# Reading a nanobody interface on a tRNA methyltransferase

The surface in play is a patch where the ends of β-strands meet several loops, part greasy and part polar. It belongs to a tRNA (guanine-N(7)-)-methyltransferase from Spirochaetota, an enzyme that adds a methyl group to a guanine in tRNA. The binder is a nanobody, a single antibody domain that reaches its target mainly through three loops, CDR1 to CDR3. Both chains are numbered sequentially from their first residue.

Target sequence: MSSDKNAVFPRKIRSYVTRGGRISKSQQRAFDELSDRYCIPFTPQCVDFSIFFGRTFRENAGPDIIIEVGFGMGIATAKIAQNNPKNYYICIEVFKAGIGKLLSEIRDRNLRNVRIIAHDASEVFLQMAPDASLSGIHVFFPDPWPKKRHHKRRLIKPPFLNLACAKLKPGGYFYAVSDWDSYAAEILAACNHEELLTNPYKTSGNGGYALPISWRPRTRFEEKGMNLNHAIREIFFIKI

Starting binder sequence: EVQLVESGGGLVQAGGSLRLSCVASGILVSELVLAWYRQPPGNERDWVATIFGEKIRYADSVKGRFTVSRDNAKNTLYLQMNSLEPEDTATYYCWDALLRIWGQGTLVTVSS

Structure prediction before any mutation:
Amino acid sequence: MSSDKNAVFPRKIRSYVTRGGRISKSQQRAFDELSDRYCIPFTPQCVDFSIFFGRTFRENAGPDIIIEVGFGMGIATAKIAQNNPKNYYICIEVFKAGIGKLLSEIRDRNLRNVRIIAHDASEVFLQMAPDASLSGIHVFFPDPWPKKRHHKRRLIKPPFLNLACAKLKPGGYFYAVSDWDSYAAEILAACNHEELLTNPYKTSGNGGYALPISWRPRTRFEEKGMNLNHAIREIFFIKI
Amino acid sequence: EVQLVESGGGLVQAGGSLRLSCVASGILVSELVLAWYRQPPGNERDWVATIFGEKIRYADSVKGRFTVSRDNAKNTLYLQMNSLEPEDTATYYCWDALLRIWGQGTLVTVSS
């Protein structure tokens, strides 16, 4: 394995093989028709993401650029972006049906503040995202890989978290949500070990997990889990 | 209705000192991740320092010269600026990372 990149997380067609049989005709059409407009091609060079939104930020503290990793079908992403038009969202996914769905949502909601990178997230963070450039990182319901022999496949582990933390501005946030208790506990512990991250919910009486964050819309998956008494753990840390 | 209000700016000679204050209302400063930013004339806002609990971080350009502190009883964040240089001339802003609220700013001018 190459040691000069996140080799445990190589470009993961193997891990993120498109679920080809899952993409609908309308999702494939959206993918084919809208990608040139709303997708950013991966390049192994740092990119100032603000250029894709046509705004000059020299008069302000800089744009609020937020990366979402693994947006799935993109419904929560689209709602968040619609409700926060001053934030700019770079959304990373390899799941073609989800990309097609989010592209449709961007068109149908007339969103001007969303772009998609169809590529491995670790490589985007490593090679494209400038250091100290992000106001936030969203990782909602990352795959928990429930069998112990597969835990090495979990995205949010110390190497990724250290990399993600380097890409945050001071005051930027890392926000993960999981319904898998053991993975949530690992994420919380890993964030607690990051020297530059601090937990504003440390003393809120919820075991270090955040109190529910109002601007994240509840998904249908999450509503089904709550109706079955599955705990939803929110981890919200701020880079100091 | 959470507000941050900066004060203490003014004209100071190079090598001098100045202390800025940021008074919070509507929330306790002990519950916030607070930062100082500065915006030099005609430029973008630059990060200066962040404080939460016992954790404090400084931009390299101000380390050793600037000190952040907090007075929870007065609900106030401070920026003590020593050994000021003309390059420190800027409007200084208090910012809360949790609620993402800016103050109105206070102007510091360092003359040579």
């Amino acid at each position: 394995m190459s040691s000069d990149k996140n080799a445990v997380f190589p470009r993961k067609i193997r891990s993120y093989v498109t679920r080809g049989g899952r993409i609908s005709k309308s999702q494939q059409r959206a993918f084919d028709e809208l990608s040139d407009r709303y997708c950013i091609p991966f390049t192994p060079q740092c990119v100032d993401f603000s250029i894709f939104f046509g705004r000059t930020f020299r008069e302000n503290a800089g744009p609020d650029i937020i990366i979402e990793v693994g947006f799935g079908m993109g419904i929560a992403t689209a709602k968040i972006a619609q409700n926060n038009p001053k934030n700019y969202y770079i959304c990373i996914e390899v799941f073609k049906a989800g990309i097609g769905k989010l592209l449709s949502e961007i068109r149908d909601r007339n969103l001007r503040n969303v772009r998609i990178i169809a590529h491995d997230a670790s490589e985007v963070f490593l090679q494209m995202a400038p250091d100290a450039s992000l106001s936030g990182i969203h990782v909602f319901f990352p795959d928990p890989w429930p069998k112990k022999r597969h835990h090495k496949r979990r995205l949010i582990k110390p190497p990724f978290l250290n990399l993600a933390c380097a890409k945050l501005k001071p005051g930027g946030y890392f926000y993960a949500v999981s319904d898998w208790d053991s993975y949530a506990a690992e994420i919380l512990a890993a964030c607690n070990h990051e020297e530059l991250l601090t937990n504003p919910y440390k003393t809120s009486g919820n075991g270090g997990y955040a109190l529910p964050i109002s601007w994240r819309p509840r998904t249908r998956f999450e509503e089904k889990g709550m109706n079955l008494n599955h705990a939803i753990r929110e981890i919200f840390f701020i880079k100091i | 209705e959470v507000q941050l209000v900066e004060s203490g700016g003014g004209l100071v000679q190079a090598g001098g000192s100045l202390r800025l204050s940021c008074v919070a209302s509507g929330i306790l400063v002990s519950e916030l991740v607070l930062a100082w930013y500065r915006q030099p004339p005609g430029n973008e806002r630059d990060w200066v320092a962040t404080i939460f609990g016992e954790k404090i971080r400084y931009a390299d350009s101000v380390k050793g010269r600037f000190t952040v502190s907090r007075d929870n009883a007065k609900n106030t964040l401070y920026l003590q600026m020593n050994s000021l240089e003309p390059e420190d001339t800027a409007t200084y802003y208090c910012w809360d990372a949790l609620l993402r609220i800016w103050g109105q700013g206070t102007l510091v001018t360092v003359s040579s």

On the target, the strands contribute Gly171, Tyr173, Phe236, Ile238 and Lys239. The loops around them add Arg58 to Asp64, Pro170, the stretch from Glu195 to Tyr201, and Ile240. In the starting pose, the binder's Val33, Ala97 and Leu98 lie against Ile238, while Thr50, Lys55 and Arg57 gather around Ile240. Phe52 rests on the loop at Thr198 to Pro200, and Trp95 covers Gly171.

Everything here is computed: the structures are models, and each effect on binding is a model's prediction that no experiment has checked. Each round edits the template, meaning the best design so far.

## 1. Thr50 and Arg100

Q: For the T50M/R100T variant, which way does binding to the target move?

A: Sharply downward, by prediction, so the template stays as it is. In the template, the binder's Thr50 (CDR2) packs against the target's Ile240, and Arg100 (CDR3) hydrogen-bonds to the backbone of Gly171. With both edits, the model cannot settle on a reliable pose. Thr100 is probably too short to replace Arg100's reach, and Met50 is bulkier than Thr50, but this round cannot divide the blame.

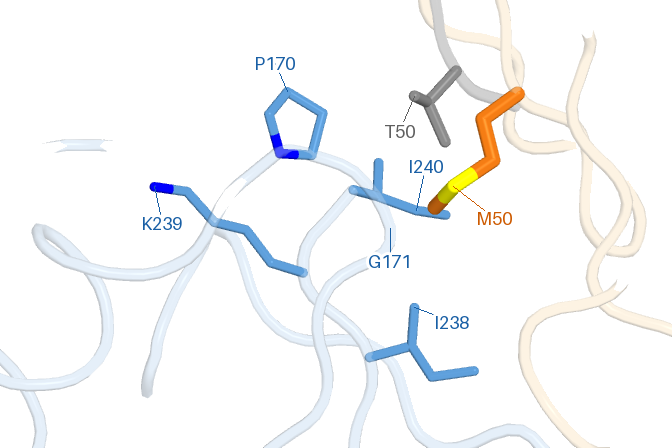
T50M in close-up, with the old side chain gray, the new one orange, and target residues including Gly171, Ile238 and Ile240 in blue. Each close-up shows one of several predicted models, with close polar atoms joined by dashes; the text counts only contacts that most of the models share.

## 2. Thr50 alone

Q: Explain how T50H changes binding to the target.

A: It is expected to erode binding badly, and the template is kept. Only position 50 changes, so the loss belongs to this edit. Thr50's small side chain sits against the target's Ile240; with His50, the modelled complex loses its dependable placement. A likely reason is size, since His is larger than Thr and the spot appears to suit something compact.

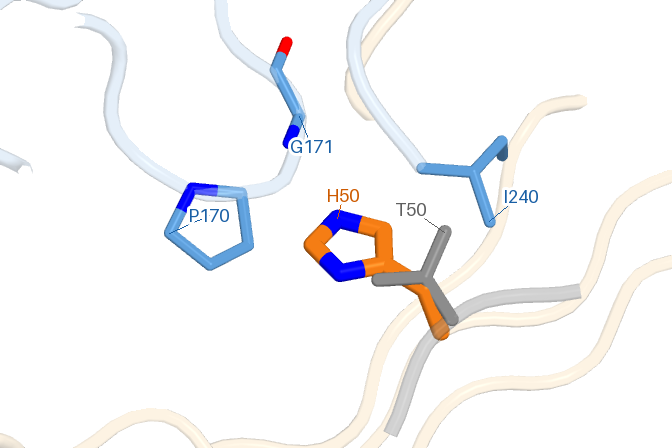
T50H in close-up, with the target's Pro170, Gly171 and Ile240.

## 3. Lys55

Q: Where does the K55T variant stand relative to the template in binding the target?

A: Far behind it, according to the model, and the template is unchanged. The binder's Lys55 (CDR2) does two jobs: its side chain hydrogen-bonds to the backbone of the target's Leu197, and it packs on Ile240. After the edit, no trustworthy pose remains. Thr is much shorter and carries no charge, so it probably cannot do both jobs.

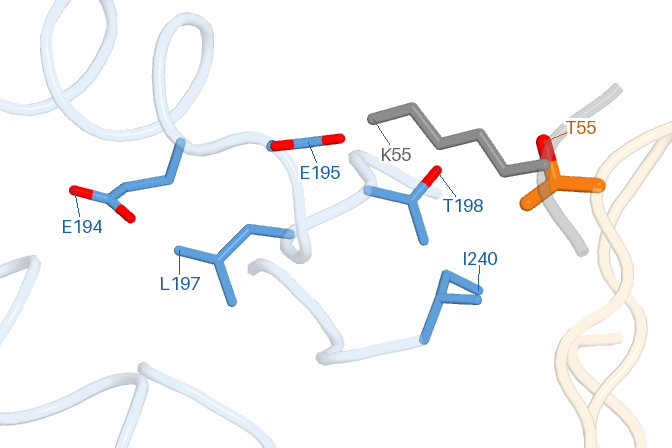
K55T in close-up, with target residues including Glu195, Leu197 and Ile240.

## 4. Ile51 and Arg57

Q: Is I51L/R57E likely to hurt the interaction with the target?

A: Yes, severely, the prediction says, and the template carries on without it. Ile51 (CDR2) has no lasting contact with the target, whereas its neighbor Arg57 packs on the target's Leu196 and Ile240. The double variant yields no pose the model trusts. Glu is shorter than Arg and reverses its charge, which makes R57E the likelier culprit, though the two edits are not tested apart.

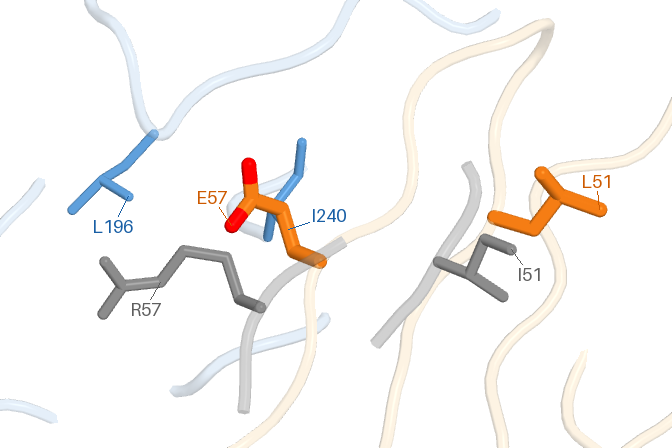
R57E and I51L in close-up, with the target's Leu196 and Ile240.

## 5. Glu31

Q: Is the E31T variant predicted to bind the target more strongly?

A: Yes, it is predicted to bind better, and it becomes the new template. Glu31 (CDR1) has no steady contact with the target; Thr31 makes only a glancing one with the target's Pro200. That is thin evidence for a gain. One plausible reading is that a small, uncharged side chain is more at ease near Pro200 than a charged one.

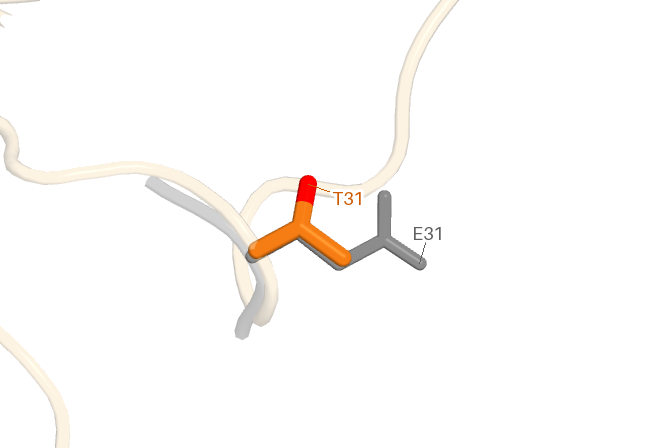
E31T in close-up, with no target residue near enough to be drawn.

## 6. Position 31 again

Q: For the T31D variant, which direction does binding to the target take?

A: Downward, the model suggests, so Thr31 stays in the template. Asp31 loses the faint touch on the target's Pro200 and gains nothing in its place. The edit restores a negative charge at a position where removing one has just been predicted to help. Together, the two rounds suggest that an acidic residue is unwelcome here, even without a strong contact to explain why.

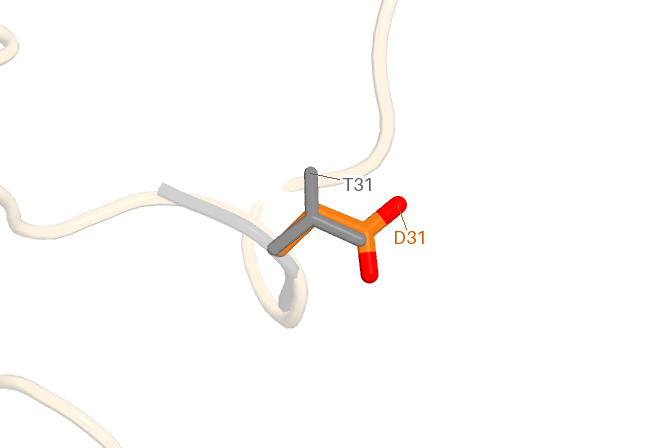
T31D in close-up, with no target residue near enough to be drawn.

## 7. Ile51 and Leu99

Q: Explain briefly how I51V/L99F changes binding to the target.

A: It is predicted to improve binding, and both edits enter the template. The contacts hardly show why. Position 51 grazes the target's Ile240 as Ile and still does as Val. Position 99 (CDR3) has no steady contact as Leu or as Phe. The benefit may come from how the binder's loops hold their shape, but that is a guess, and the pair cannot be separated.

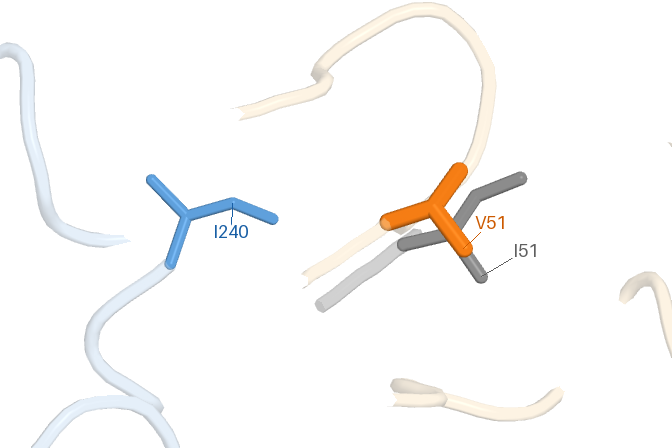
I51V in close-up, with the target's Ile240.

## 8. Lys55 and Arg57

Q: How does the K55N/R57K variant compare with the template in binding the target?

A: It is predicted to fall far behind, so neither edit is kept. In the template, Lys55 still holds the backbone of the target's Leu197 and packs on Ile240. Arg57 packs on Leu196 and Ile240 and hydrogen-bonds to the backbone of Ile240, despite lying close to the like-charged Lys239. The variant has no reliable pose. Asn55, like the Thr tried earlier, is shorter than Lys and uncharged, which could account for the loss by itself. What R57K contributes stays unclear.

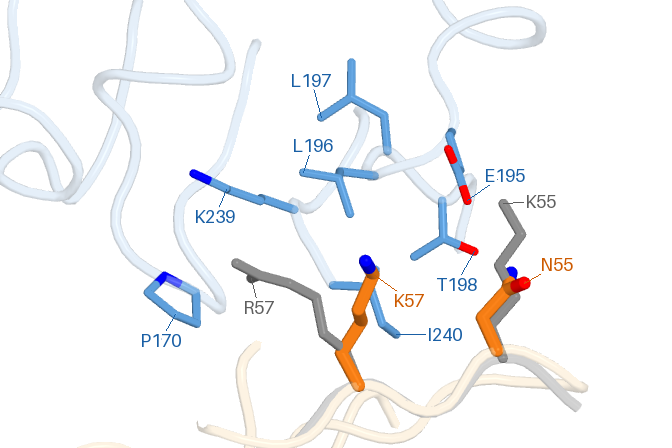
R57K and K55N laid onto the earlier design's pose, with target residues including Leu196, Leu197, Lys239 and Ile240.

## 9. Thr50 and Arg57

Q: Could T50Y/R57V hurt the interaction with the target?

A: Yes, the model expects heavy damage, and the template stands. Both positions work on the target's Ile240: Thr50 packs against it, and Arg57 packs on it while also bonding to its backbone. The edited pair leaves the model without a confident placement. Tyr is much larger than Thr, in line with the trouble His50 causes alone. Val57 is greasy but short, and has no side-chain group for hydrogen bonding.

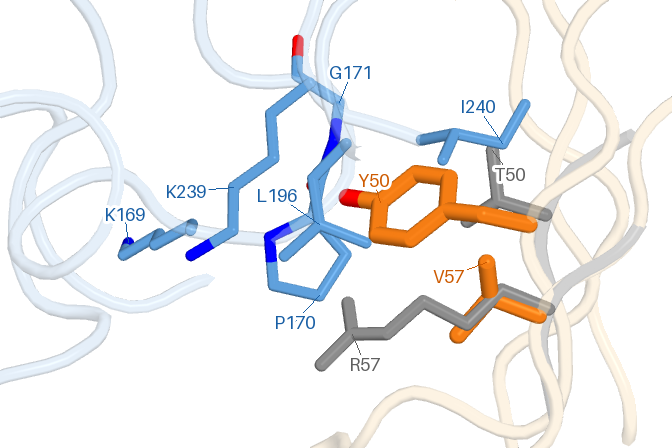
R57V and T50Y laid onto the earlier design's pose, with target residues including Gly171, Leu196, Lys239 and Ile240.

## 10. Leu28 and Val29

Q: Is the L28A/V29I variant predicted to bind the target more strongly?

A: Yes, it is predicted to bind more strongly, and both edits join the template. Neither position, both in CDR1, has a steady contact with the target before or after. The visible change is elsewhere: the binder's framework residue Glu44 now packs on the target's Arg58. Those opposite charges should be compatible, but nothing in the contacts shows how the edits would bring this about, or which one matters.

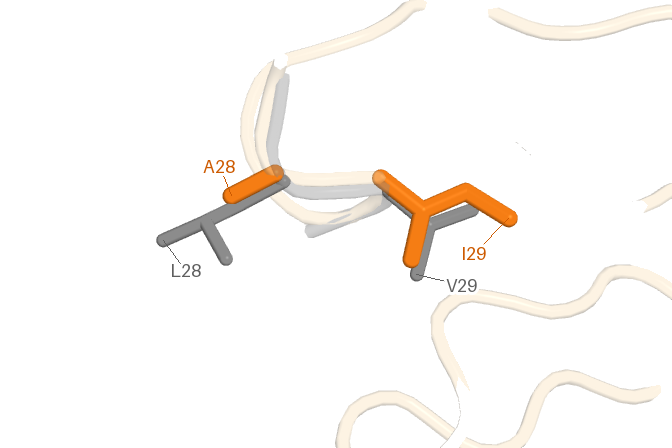
L28A and V29I in close-up, with no target residue near enough to be drawn.

## 11. Trp95 and Leu98

Q: For the W95L/L98D variant, does binding to the target go up or down?

A: Far down, by prediction, and the template is unchanged. Trp95 covers the target's Gly171 and Leu98 packs on Ile238, both from CDR3. With the edits, the pose is no longer dependable. Asp98 would set a negative charge against a greasy isoleucine, a poor match, while Leu95 offers less surface than Trp. Either could be costly, and the round does not say which is.

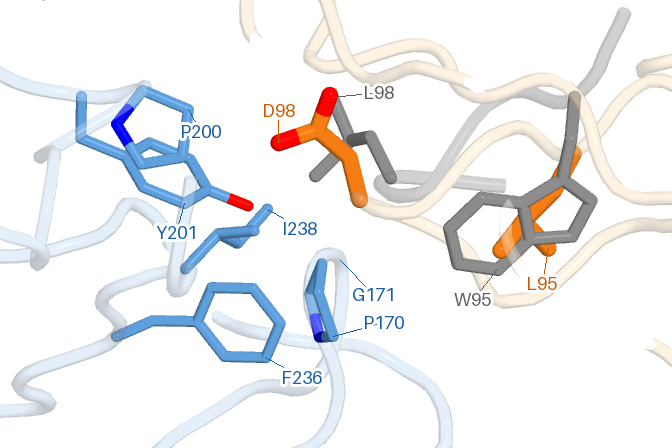
L98D and W95L in close-up, with target residues including Gly171, Pro200, Phe236 and Ile238.

## 12. Phe52 and Arg100

Q: Explain what F52W/R100K does to binding to the target.

A: It is predicted to weaken binding greatly, so the template keeps both original residues. Phe52 (CDR2) packs on the target's Thr198 and Pro200. Arg100 now forms a salt bridge with Asp64. The variant gives no pose worth trusting. Lys100 keeps the positive charge, so charge alone cannot explain the result; the greater bulk of Trp52 may contribute, but the edits are not separated.

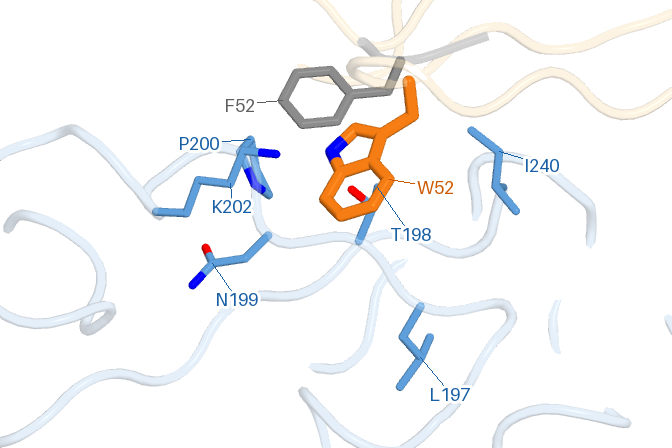
F52W laid onto the earlier design's pose, with target residues including Thr198, Asn199, Pro200 and Ile240.

## 13. Leu98 and Arg100

Q: Relative to the template, where does L98F/R100S stand in binding the target?

A: Well behind, the model predicts, and it is set aside. Leu98 packs on the target's Ile238, and Arg100 pairs with Asp64. Once both change, the model has no firm placement to offer. Ser100 has no charge with which to keep the salt bridge, a probable part of the loss. Phe98 stays greasy but is bulkier than Leu, and its share is unknown.

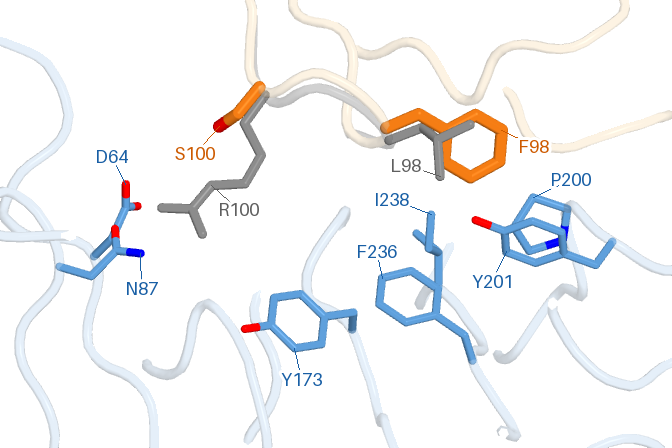
L98F and R100S laid onto the earlier design's pose, with target residues including Asp64, Tyr173, Pro200 and Ile238.

## 14. Val51 and Arg57

Q: Is V51I/R57E likely to harm the interaction with the target?

A: Yes, very much so in the model's view, and the template does not move. Val51 only skims the target's Ile240, while Arg57 packs on Leu196 and Ile240 and bonds to the Ile240 backbone. The variant has no credible pose. Ile51 was present in the starting design, which did have one, so suspicion falls on R57E. Glu's negative charge might seem suited to nearby Lys239, yet any such benefit evidently does not make up for losing Arg.

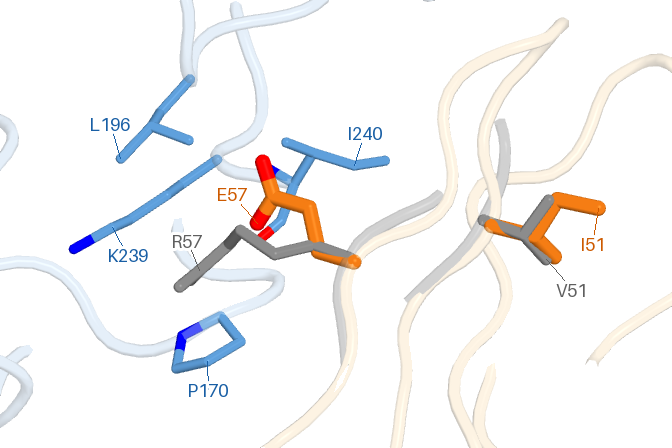
R57E and V51I laid onto the earlier design's pose, with the target's Pro170, Leu196, Lys239 and Ile240.

## 15. Phe52 alone

Q: Does the F52Y variant appear to bind the target more strongly?

A: No, it is predicted to bind more weakly, and Phe52 remains in the template. The contacts alone would suggest otherwise: Tyr52 keeps the packing on the target's Thr198 and Pro200 and adds a side-chain hydrogen bond to the backbone of Asn199. Perhaps the added hydroxyl costs more to strip of water than the new bond repays. An extra hydrogen bond is not automatically a gain.

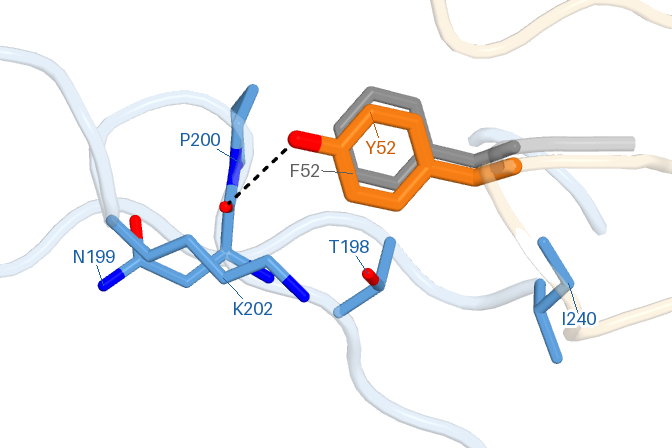
F52Y in close-up, with target residues including Thr198, Asn199, Pro200 and Ile240.

## 16. Val33 and Arg57

Q: For the V33L/R57Y variant, in which direction does binding to the target shift?

A: Strongly downward, by prediction, leaving the template as it was. Val33 (CDR1) packs on the target's Ile238, and Arg57 has its familiar role at Leu196 and Ile240. The pair of edits leaves no pose the model can stand behind. Tyr57 is large and aromatic but lacks Arg's positive charge. Leu33 is only slightly larger than Val, and its effect cannot be read from this round.

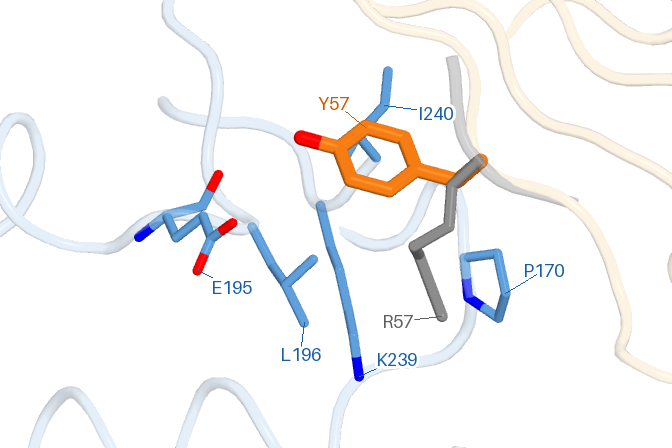
R57Y laid onto the earlier design's pose, with target residues including Leu196, Lys239 and Ile240.

## The best design

The overall best is the template from round 10, which carries L28A/V29I/E31T/I51V/L99F. It is predicted to bind far better than the starting design, with a confidently modelled interface.

Final binder sequence: EVQLVESGGGLVQAGGSLRLSCVASGIAISTLVLAWYRQPPGNERDWVATVFGEKIRYADSVKGRFTVSRDNAKNTLYLQMNSLEPEDTATYYCWDALFRIWGQGTLVTVSS

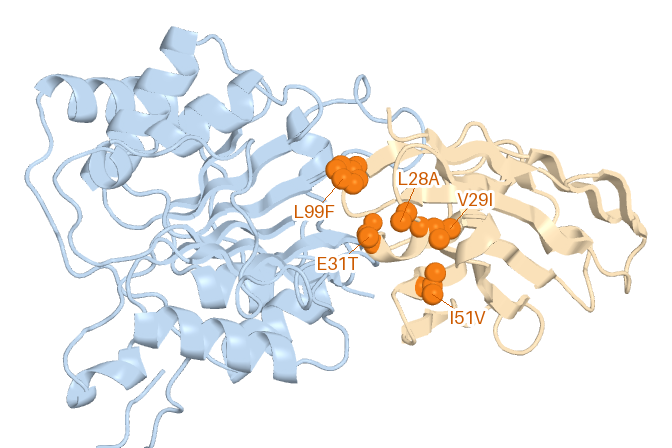
The whole final complex, target pale blue and binder pale orange, with the side chains that differ from the start as orange spheres.

## What this target wants from a binder

The predictions favor a binder that treats Ile240 and its surroundings as the anchor. Position 50 wants a small side chain such as Thr: His fails there alone, and Met and Tyr fail in company. Position 55 wants a Lys, long enough to reach the backbone of Leu197 while packing on Ile240; Thr fails alone, and Asn fails alongside another edit. Position 57 seems to want Arg. Glu, Lys, Val and Tyr all accompany large predicted losses, though never as single edits.

Around the loop at Thr198 to Pro200, position 52 favors a plain aromatic. Phe is preferred to Tyr, and Trp does badly in a pair. Against Gly171 and Ile238, the template's Trp95, Leu98 and Val33 look worth keeping, but each was changed only with a partner, so that advice is softer. Arg100, facing Asp64, belongs in the same class: Thr, Lys and Ser all appear in failed pairs.

What the predictions disfavor is bulk at position 50, a shortened side chain at 55, and an acidic residue at 31. The predicted gains all come from positions with little or no direct contact, in CDR1 and at 51 and 99. For this target, the modelled lesson is to leave the main contacts alone and look for improvement around them.